An antibody Fv against a DUF3572 domain-containing protein

The site on this DUF3572 domain-containing protein, from an unclassified member of the Rhodospirillaceae, posed a problem of mixed chemistry. Its largely helical surface set leucines and phenylalanines beside serines, carboxylates and a lysine, so an antibody had to cover nonpolar patches without stranding the polar groups around them. All structures and outcomes here were predicted in silico, and none was measured.

Target sequence, possibly one domain of the protein: MPFLHLPTKTQRDEAETLALNIASFLFSEDERLATFLGTTGIDGSDLKRTLATTDVQIGILEYLLSREDFLLEFCELNNIDPEYPKTAATILSGERPNW

Starting Fv: VH: EVQLQQSGAELVKPGASVKLSCTASGFSIDFSEMHWVKQRPEQGLEWIGRIFAIIGQAKYDPKFQGKATITADTSSNTAYLQLSSLTSEDTAVYYCARFGSNNYWGQGTTLTVSS VL: DIVLTQSQKFMSTSVGDRVSVTCKASQNVGKYLAWYQQKPGQSPKALIYSASKRHSGVPDRFTGSGSGTDFTLTISNVQSEDLAEYFCQQYRQDPLTFGGGTKLEIK

Antibody residues are marked HC for the heavy chain and LC for the light chain, and are numbered sequentially along each. Every variant was built on and compared with the working design, the highest ranked up to that point.

The first replacement was LC Arg92→His, in CDR-L3. The arginine hydrogen-bonded to target Asn79 and to the backbone of target Glu76 and Leu77. The variant ranked far lower, and no reliable pose emerged. Histidine, shorter and mostly neutral, probably could not reach the same set of acceptors.

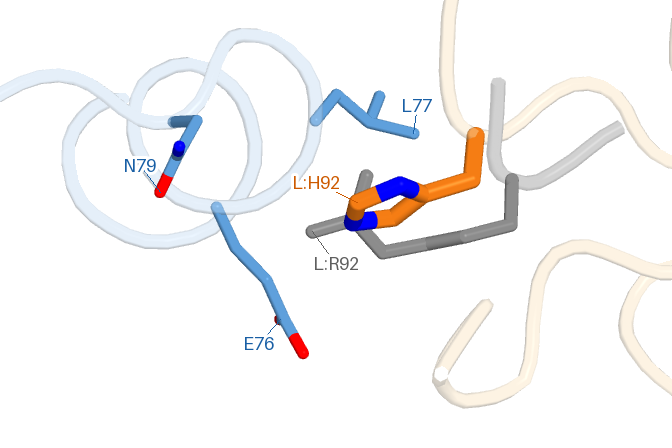
LC Arg92→His beside target Glu76, Leu77 and Asn79, with the old side chain in gray, the new one in orange and target residues in blue. Here and below, any dashes link polar atoms that lie close in one sampled model; the description keeps to bonds found in a majority of the models.

HC Asp30→Phe changed a CDR-H1 residue that lay against target Lys48 and formed a salt bridge with it. This was predicted to be severely damaging. The complex could not be placed with confidence, plausibly because a bulky neutral ring left the lysine without its counter-charge.

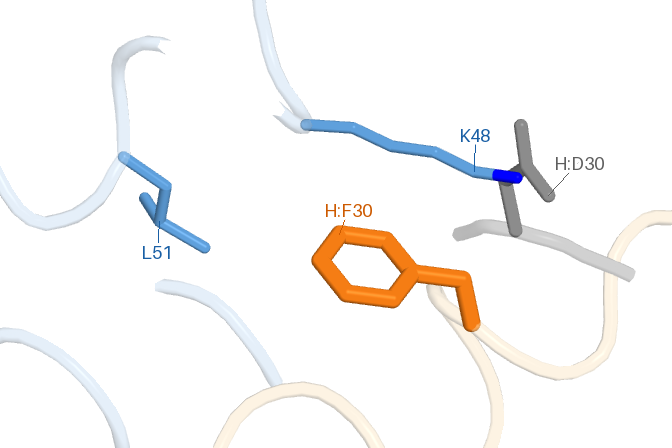
HC Asp30→Phe with target Lys48 and Leu51.

In CDR-H3, HC Gly100→Asn added a side chain where glycine had only grazed target Glu29. Predicted affinity increased, and the variant became the working design. The asparagine rested against Glu29 and hydrogen-bonded to the backbone of target Ser28, a bond that HC Arg98 gave up. In CDR-H2, HC Ile54 gained contact with target Leu47 and HC Ile55 with target Leu51. The benefit may have come from a closer overall fit as much as from the new amide.

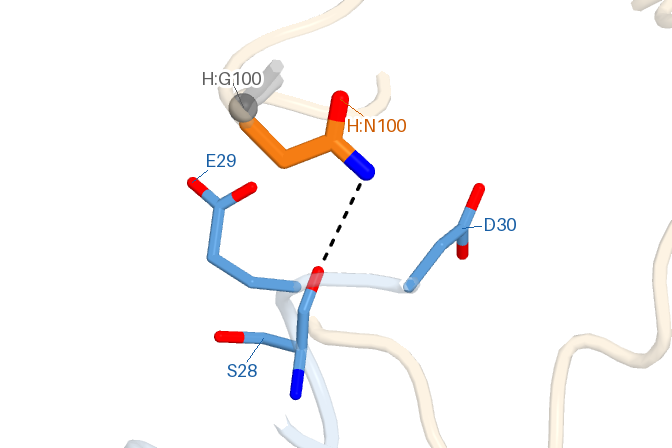
HC Gly100→Asn with target Ser28, Glu29 and Asp30.

HC Phe31→His altered the CDR-H1 ring that sat against target Phe27, Leu33, Gly44 and Leu47. The modelled interface deteriorated sharply, leaving no dependable pose. A smaller, more polar imidazole was presumably a poor match for this hydrophobic patch.

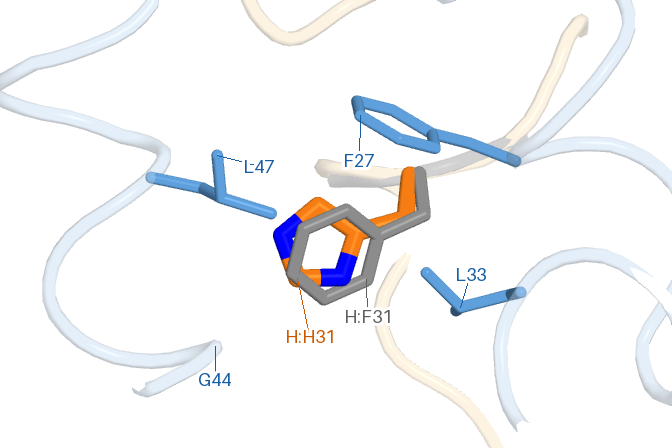
HC Phe31→His, overlaid on the earlier design's pose, with target Phe27, Leu33, Gly44 and Leu47.

HC Lys59→Tyr lay in CDR-H2, where the lysine made only glancing contact with target Asn21. The variant was predicted to bind more weakly. Tyrosine touched Asn21 just as lightly, so the contacts did not explain the loss.

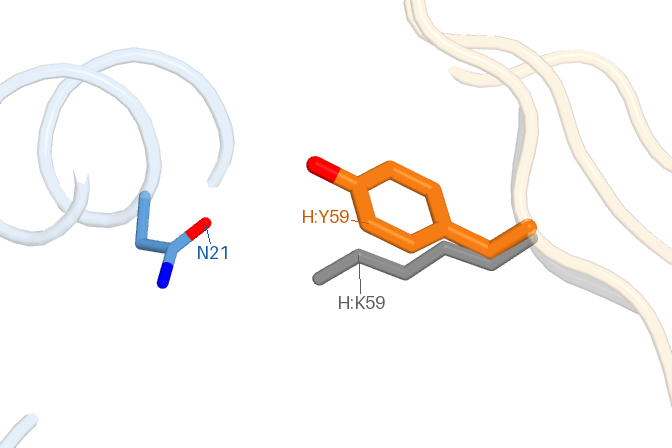
HC Lys59→Tyr with target Asn21.

The next variant combined HC Glu33→Asp, HC Ile54→Leu and HC Asn100→Gly. Glu33 had hydrogen-bonded to target Ser24, Ile54 had leaned on target Leu47, Lys48 and Leu51, and Asn100 had engaged target Ser28 and Glu29. The combination ranked much lower and yielded no trustworthy complex. A shortened carboxylate, a differently branched hydrophobe and the return to glycine could each have contributed.

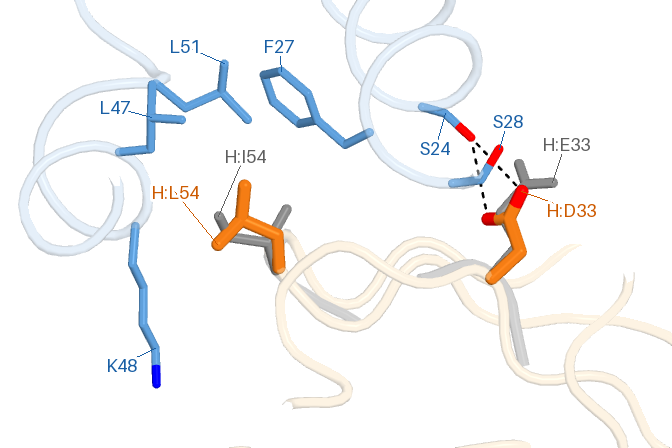
HC Ile54→Leu and HC Glu33→Asp with target Ser24, Phe27, Ser28, Leu47, Lys48 and Leu51.

HC Phe31→Val, HC Glu33→Tyr and HC Phe52→Leu were then made together. Phe31 had covered the hydrophobic patch, Glu33 had bonded to target Ser24, and Phe52 in CDR-H2 had rested on target Ala23, Ser24 and Phe27. Predicted affinity decreased steeply, and the pose was uncertain. Two rings had shrunk while a third was added nearby, which may have spoiled the fit, but no single replacement could be blamed.

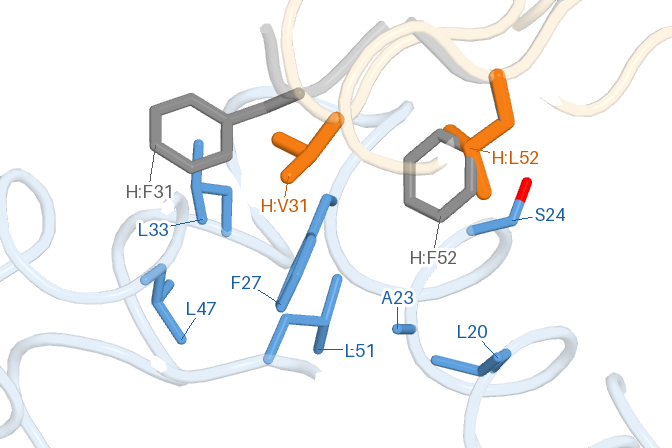
HC Phe31→Val and HC Phe52→Leu, overlaid on the earlier design's pose, with target Leu20, Ala23, Ser24, Phe27, Leu33, Leu47 and Leu51.

Another variant carried HC Arg98→Gln, HC Asn100→Ile and LC Tyr32→Arg. Arg98 had formed a salt bridge with target Asp30, and Asn100 had bonded to the backbone of target Ser28. Tyr32, in CDR-L1, had lain against target Glu76 and Leu77 and hydrogen-bonded to the glutamate. The set was predicted to be highly damaging, with no credible pose. It removed a charge pair, a polar amide and an aromatic surface at once, and their effects could not be separated.

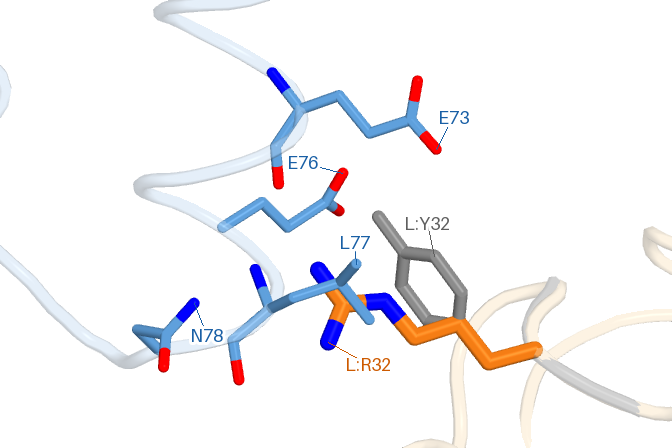
LC Tyr32→Arg, overlaid on the earlier design's pose, with target Glu73, Glu76, Leu77 and Asn78.

HC Ser101→Leu replaced a CDR-H3 residue that hydrogen-bonded to target Glu29 through both its backbone and its side chain. This variant was predicted to bind far more weakly and found no well-defined pose. Leucine had no hydroxyl to offer and probably crowded the carboxylate with nonpolar bulk.

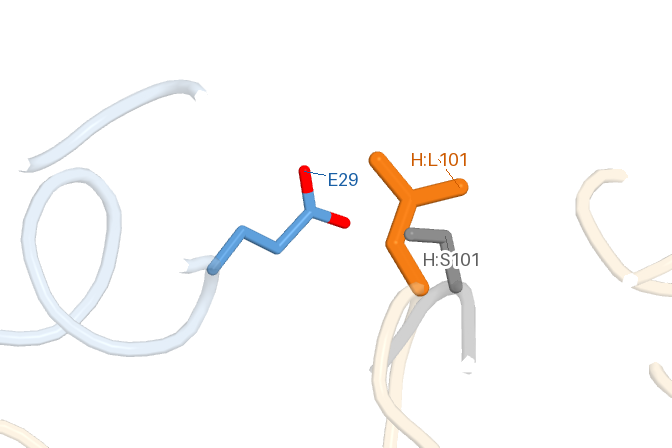
HC Ser101→Leu with target Glu29.

HC Phe31→Tyr was tried alongside HC Arg98→Asn and HC Ser101→His. The original residues had held the hydrophobic patch, target Asp30 and target Glu29, respectively. The modelled interface deteriorated greatly, and the placement was unreliable. Disturbing the partners of two adjacent acids was a plausible cause, although the effect of the tyrosine was not isolated.

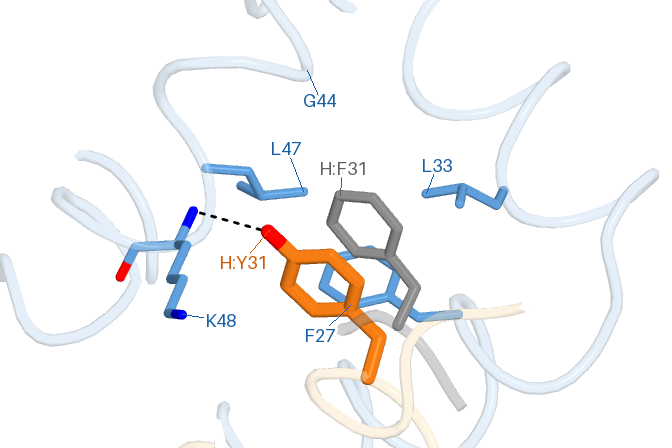
HC Phe31→Tyr with target Phe27, Leu33, Gly44, Leu47 and Lys48.

HC Phe31→Tyr was also combined with HC Phe52→Ser and HC Asn100→Arg. Before these replacements, Phe31 sat on the hydrophobic patch, Phe52 on target Ala23, Ser24 and Phe27, and Asn100 against target Ser28 and Glu29. The combination was predicted to be advantageous, and all three were carried into the working design.

The pose shifted. Tyr31 contacted target Phe27, Leu33, Leu47 and Lys48, made a backbone-to-backbone hydrogen bond with target Ser28, and also bonded to the Lys48 backbone. Ser52 hydrogen-bonded to target Ser24, while Arg100 only brushed target Phe25, Glu29 and Leu77. HC Ile54 moved from target Leu47 and Lys48 onto Leu20, Ala23 and Ser24, and HC Ile55 left target Leu51. Removing the ring at HC position 52 may have made room for Ile54, but the gain could be credited only to the set.

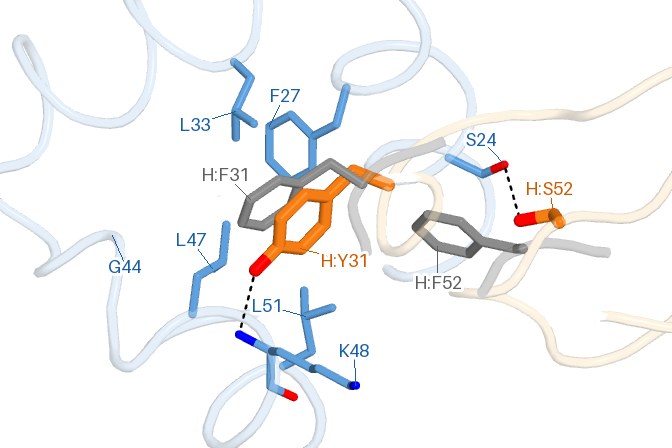
HC Phe31→Tyr and HC Phe52→Ser with target Ser24, Phe27, Leu33, Gly44, Leu47, Lys48 and Leu51.

LC Tyr32→Lys exchanged a ring that now lay across target Glu73, Glu76 and Leu77, still hydrogen-bonded to Glu76. The variant ranked far lower and gave no convincing pose. Although a cation might seem suited to two glutamates, a flexible lysine apparently could not substitute for the flat ring and its hydroxyl.

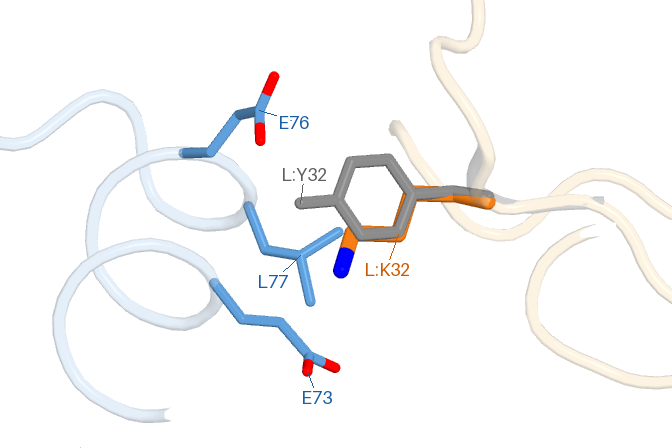
LC Tyr32→Lys, overlaid on the earlier design's pose, with target Glu73, Glu76 and Leu77.

HC Arg100→Gly removed a side chain that made only light contact with target Phe25, Glu29 and Leu77. Predicted affinity decreased markedly. Glycine just skimmed Glu29, and although HC Ser101 gained a backbone hydrogen bond to that residue, HC Asn102 lost its bond to the backbone of target Asp30 and HC Ile54 lost target Leu20. The direct contacts hardly accounted for so large a drop. Since asparagine had also outranked glycine here, a side chain may have helped hold CDR-H3 in shape, with arginine perhaps also complementing the nearby acids.

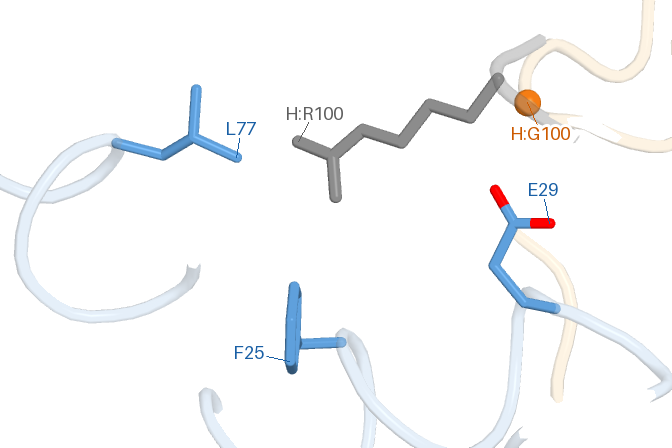
HC Arg100→Gly with target Phe25, Glu29 and Leu77.

LC Tyr32→Trp enlarged the ring that covered target Glu73, Glu76 and Leu77 and bonded to Glu76. The variant was predicted to bind much more weakly. Tryptophan contacted the same residues but made no hydrogen bond to Glu76. Together with the lysine result, this suggested that the position needed both a ring and a well-placed donor.

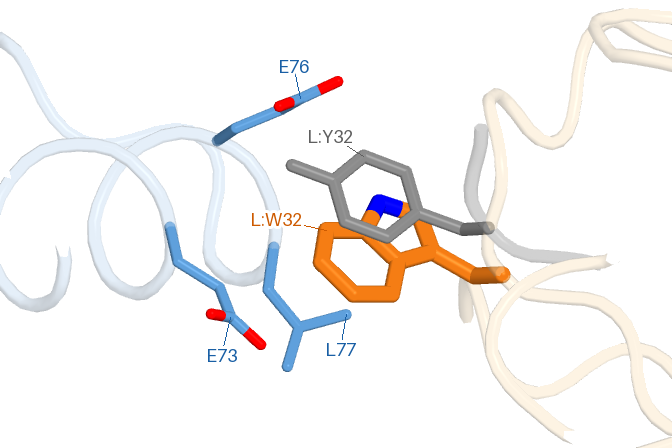
LC Tyr32→Trp with target Glu73, Glu76 and Leu77.

HC Tyr31→Phe took the hydroxyl off the ring on the hydrophobic patch, where tyrosine had bonded to the backbones of target Ser28 and Lys48. The modelled interface improved, and this became the working design. Phenylalanine kept the contacts with target Phe27, Leu33, Leu47 and Lys48 and the backbone bond to Ser28, losing only the bond to Lys48. That bond may not have repaid the cost of burying a hydroxyl among nonpolar groups. The earlier gain from the three combined replacements had therefore not required tyrosine.

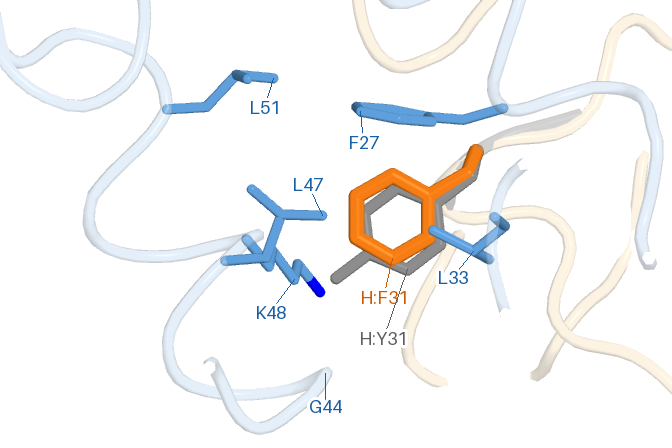
HC Tyr31→Phe with target Phe27, Leu33, Gly44, Leu47, Lys48 and Leu51.

HC Ile54→His and HC Ile55→Gln were paired with LC Arg92→His. Ile54 had contacted target Leu20, Ala23, Ser24 and Leu51, and Ile55 target Asn21 and Ser24, while Arg92 had bonded to target Asn79 and the Glu76 backbone. The variant ranked much lower, without a secure pose. LC Arg92→His alone had already been predicted to be very damaging, so the cost of making the two isoleucines polar remained unknown.

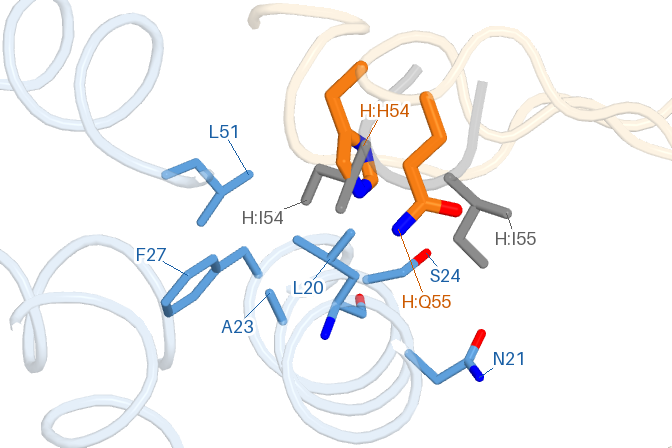
HC Ile54→His and HC Ile55→Gln, overlaid on the earlier design's pose, with target Leu20, Asn21, Ala23, Ser24, Phe27 and Leu51.

The best design overall was the one produced by HC Tyr31→Phe. It differed from the start only by HC Phe52→Ser and HC Gly100→Arg, yet ranked far higher, with a moderately confident predicted interface.

Final Fv: VH: EVQLQQSGAELVKPGASVKLSCTASGFSIDFSEMHWVKQRPEQGLEWIGRISAIIGQAKYDPKFQGKATITADTSSNTAYLQLSSLTSEDTAVYYCARFRSNNYWGQGTTLTVSS VL: DIVLTQSQKFMSTSVGDRVSVTCKASQNVGKYLAWYQQKPGQSPKALIYSASKRHSGVPDRFTGSGSGTDFTLTISNVQSEDLAEYFCQQYRQDPLTFGGGTKLEIK

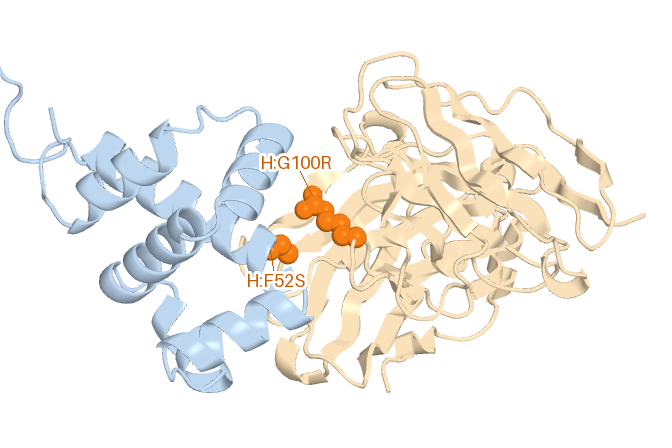
The whole final complex, with the target in pale blue, the Fv in pale orange and the side chains that differ from the start as orange spheres.

The predictions favored a nonpolar ring on the target's hydrophobic patch and closely matched polar partners around it. Phenylalanine at HC 31 best suited target Phe27, Leu33 and Leu47, with HC Asp30 pairing with target Lys48 alongside. Target Glu29 and Asp30 were met by a small hydroxyl at HC 101 and a positive charge at HC 98, supported by Asn102 and by arginine at HC 100. Target Ser24 took hydrogen bonds from HC Glu33 and Ser52, flanked by HC Ile54 and Ile55, although these four, like HC Arg98, were changed only in combinations. On the light chain, the predictions favored tyrosine at LC 32 against target Glu73, Glu76 and Leu77, and a long donor, arginine, at LC 92 for target Asn79 and the nearby backbone.

They disfavored nonpolar bulk at HC 30 or HC 101, a more polar ring at HC 31, tyrosine at HC 59, glycine at HC 100, lysine or tryptophan at LC 32, and histidine at LC 92.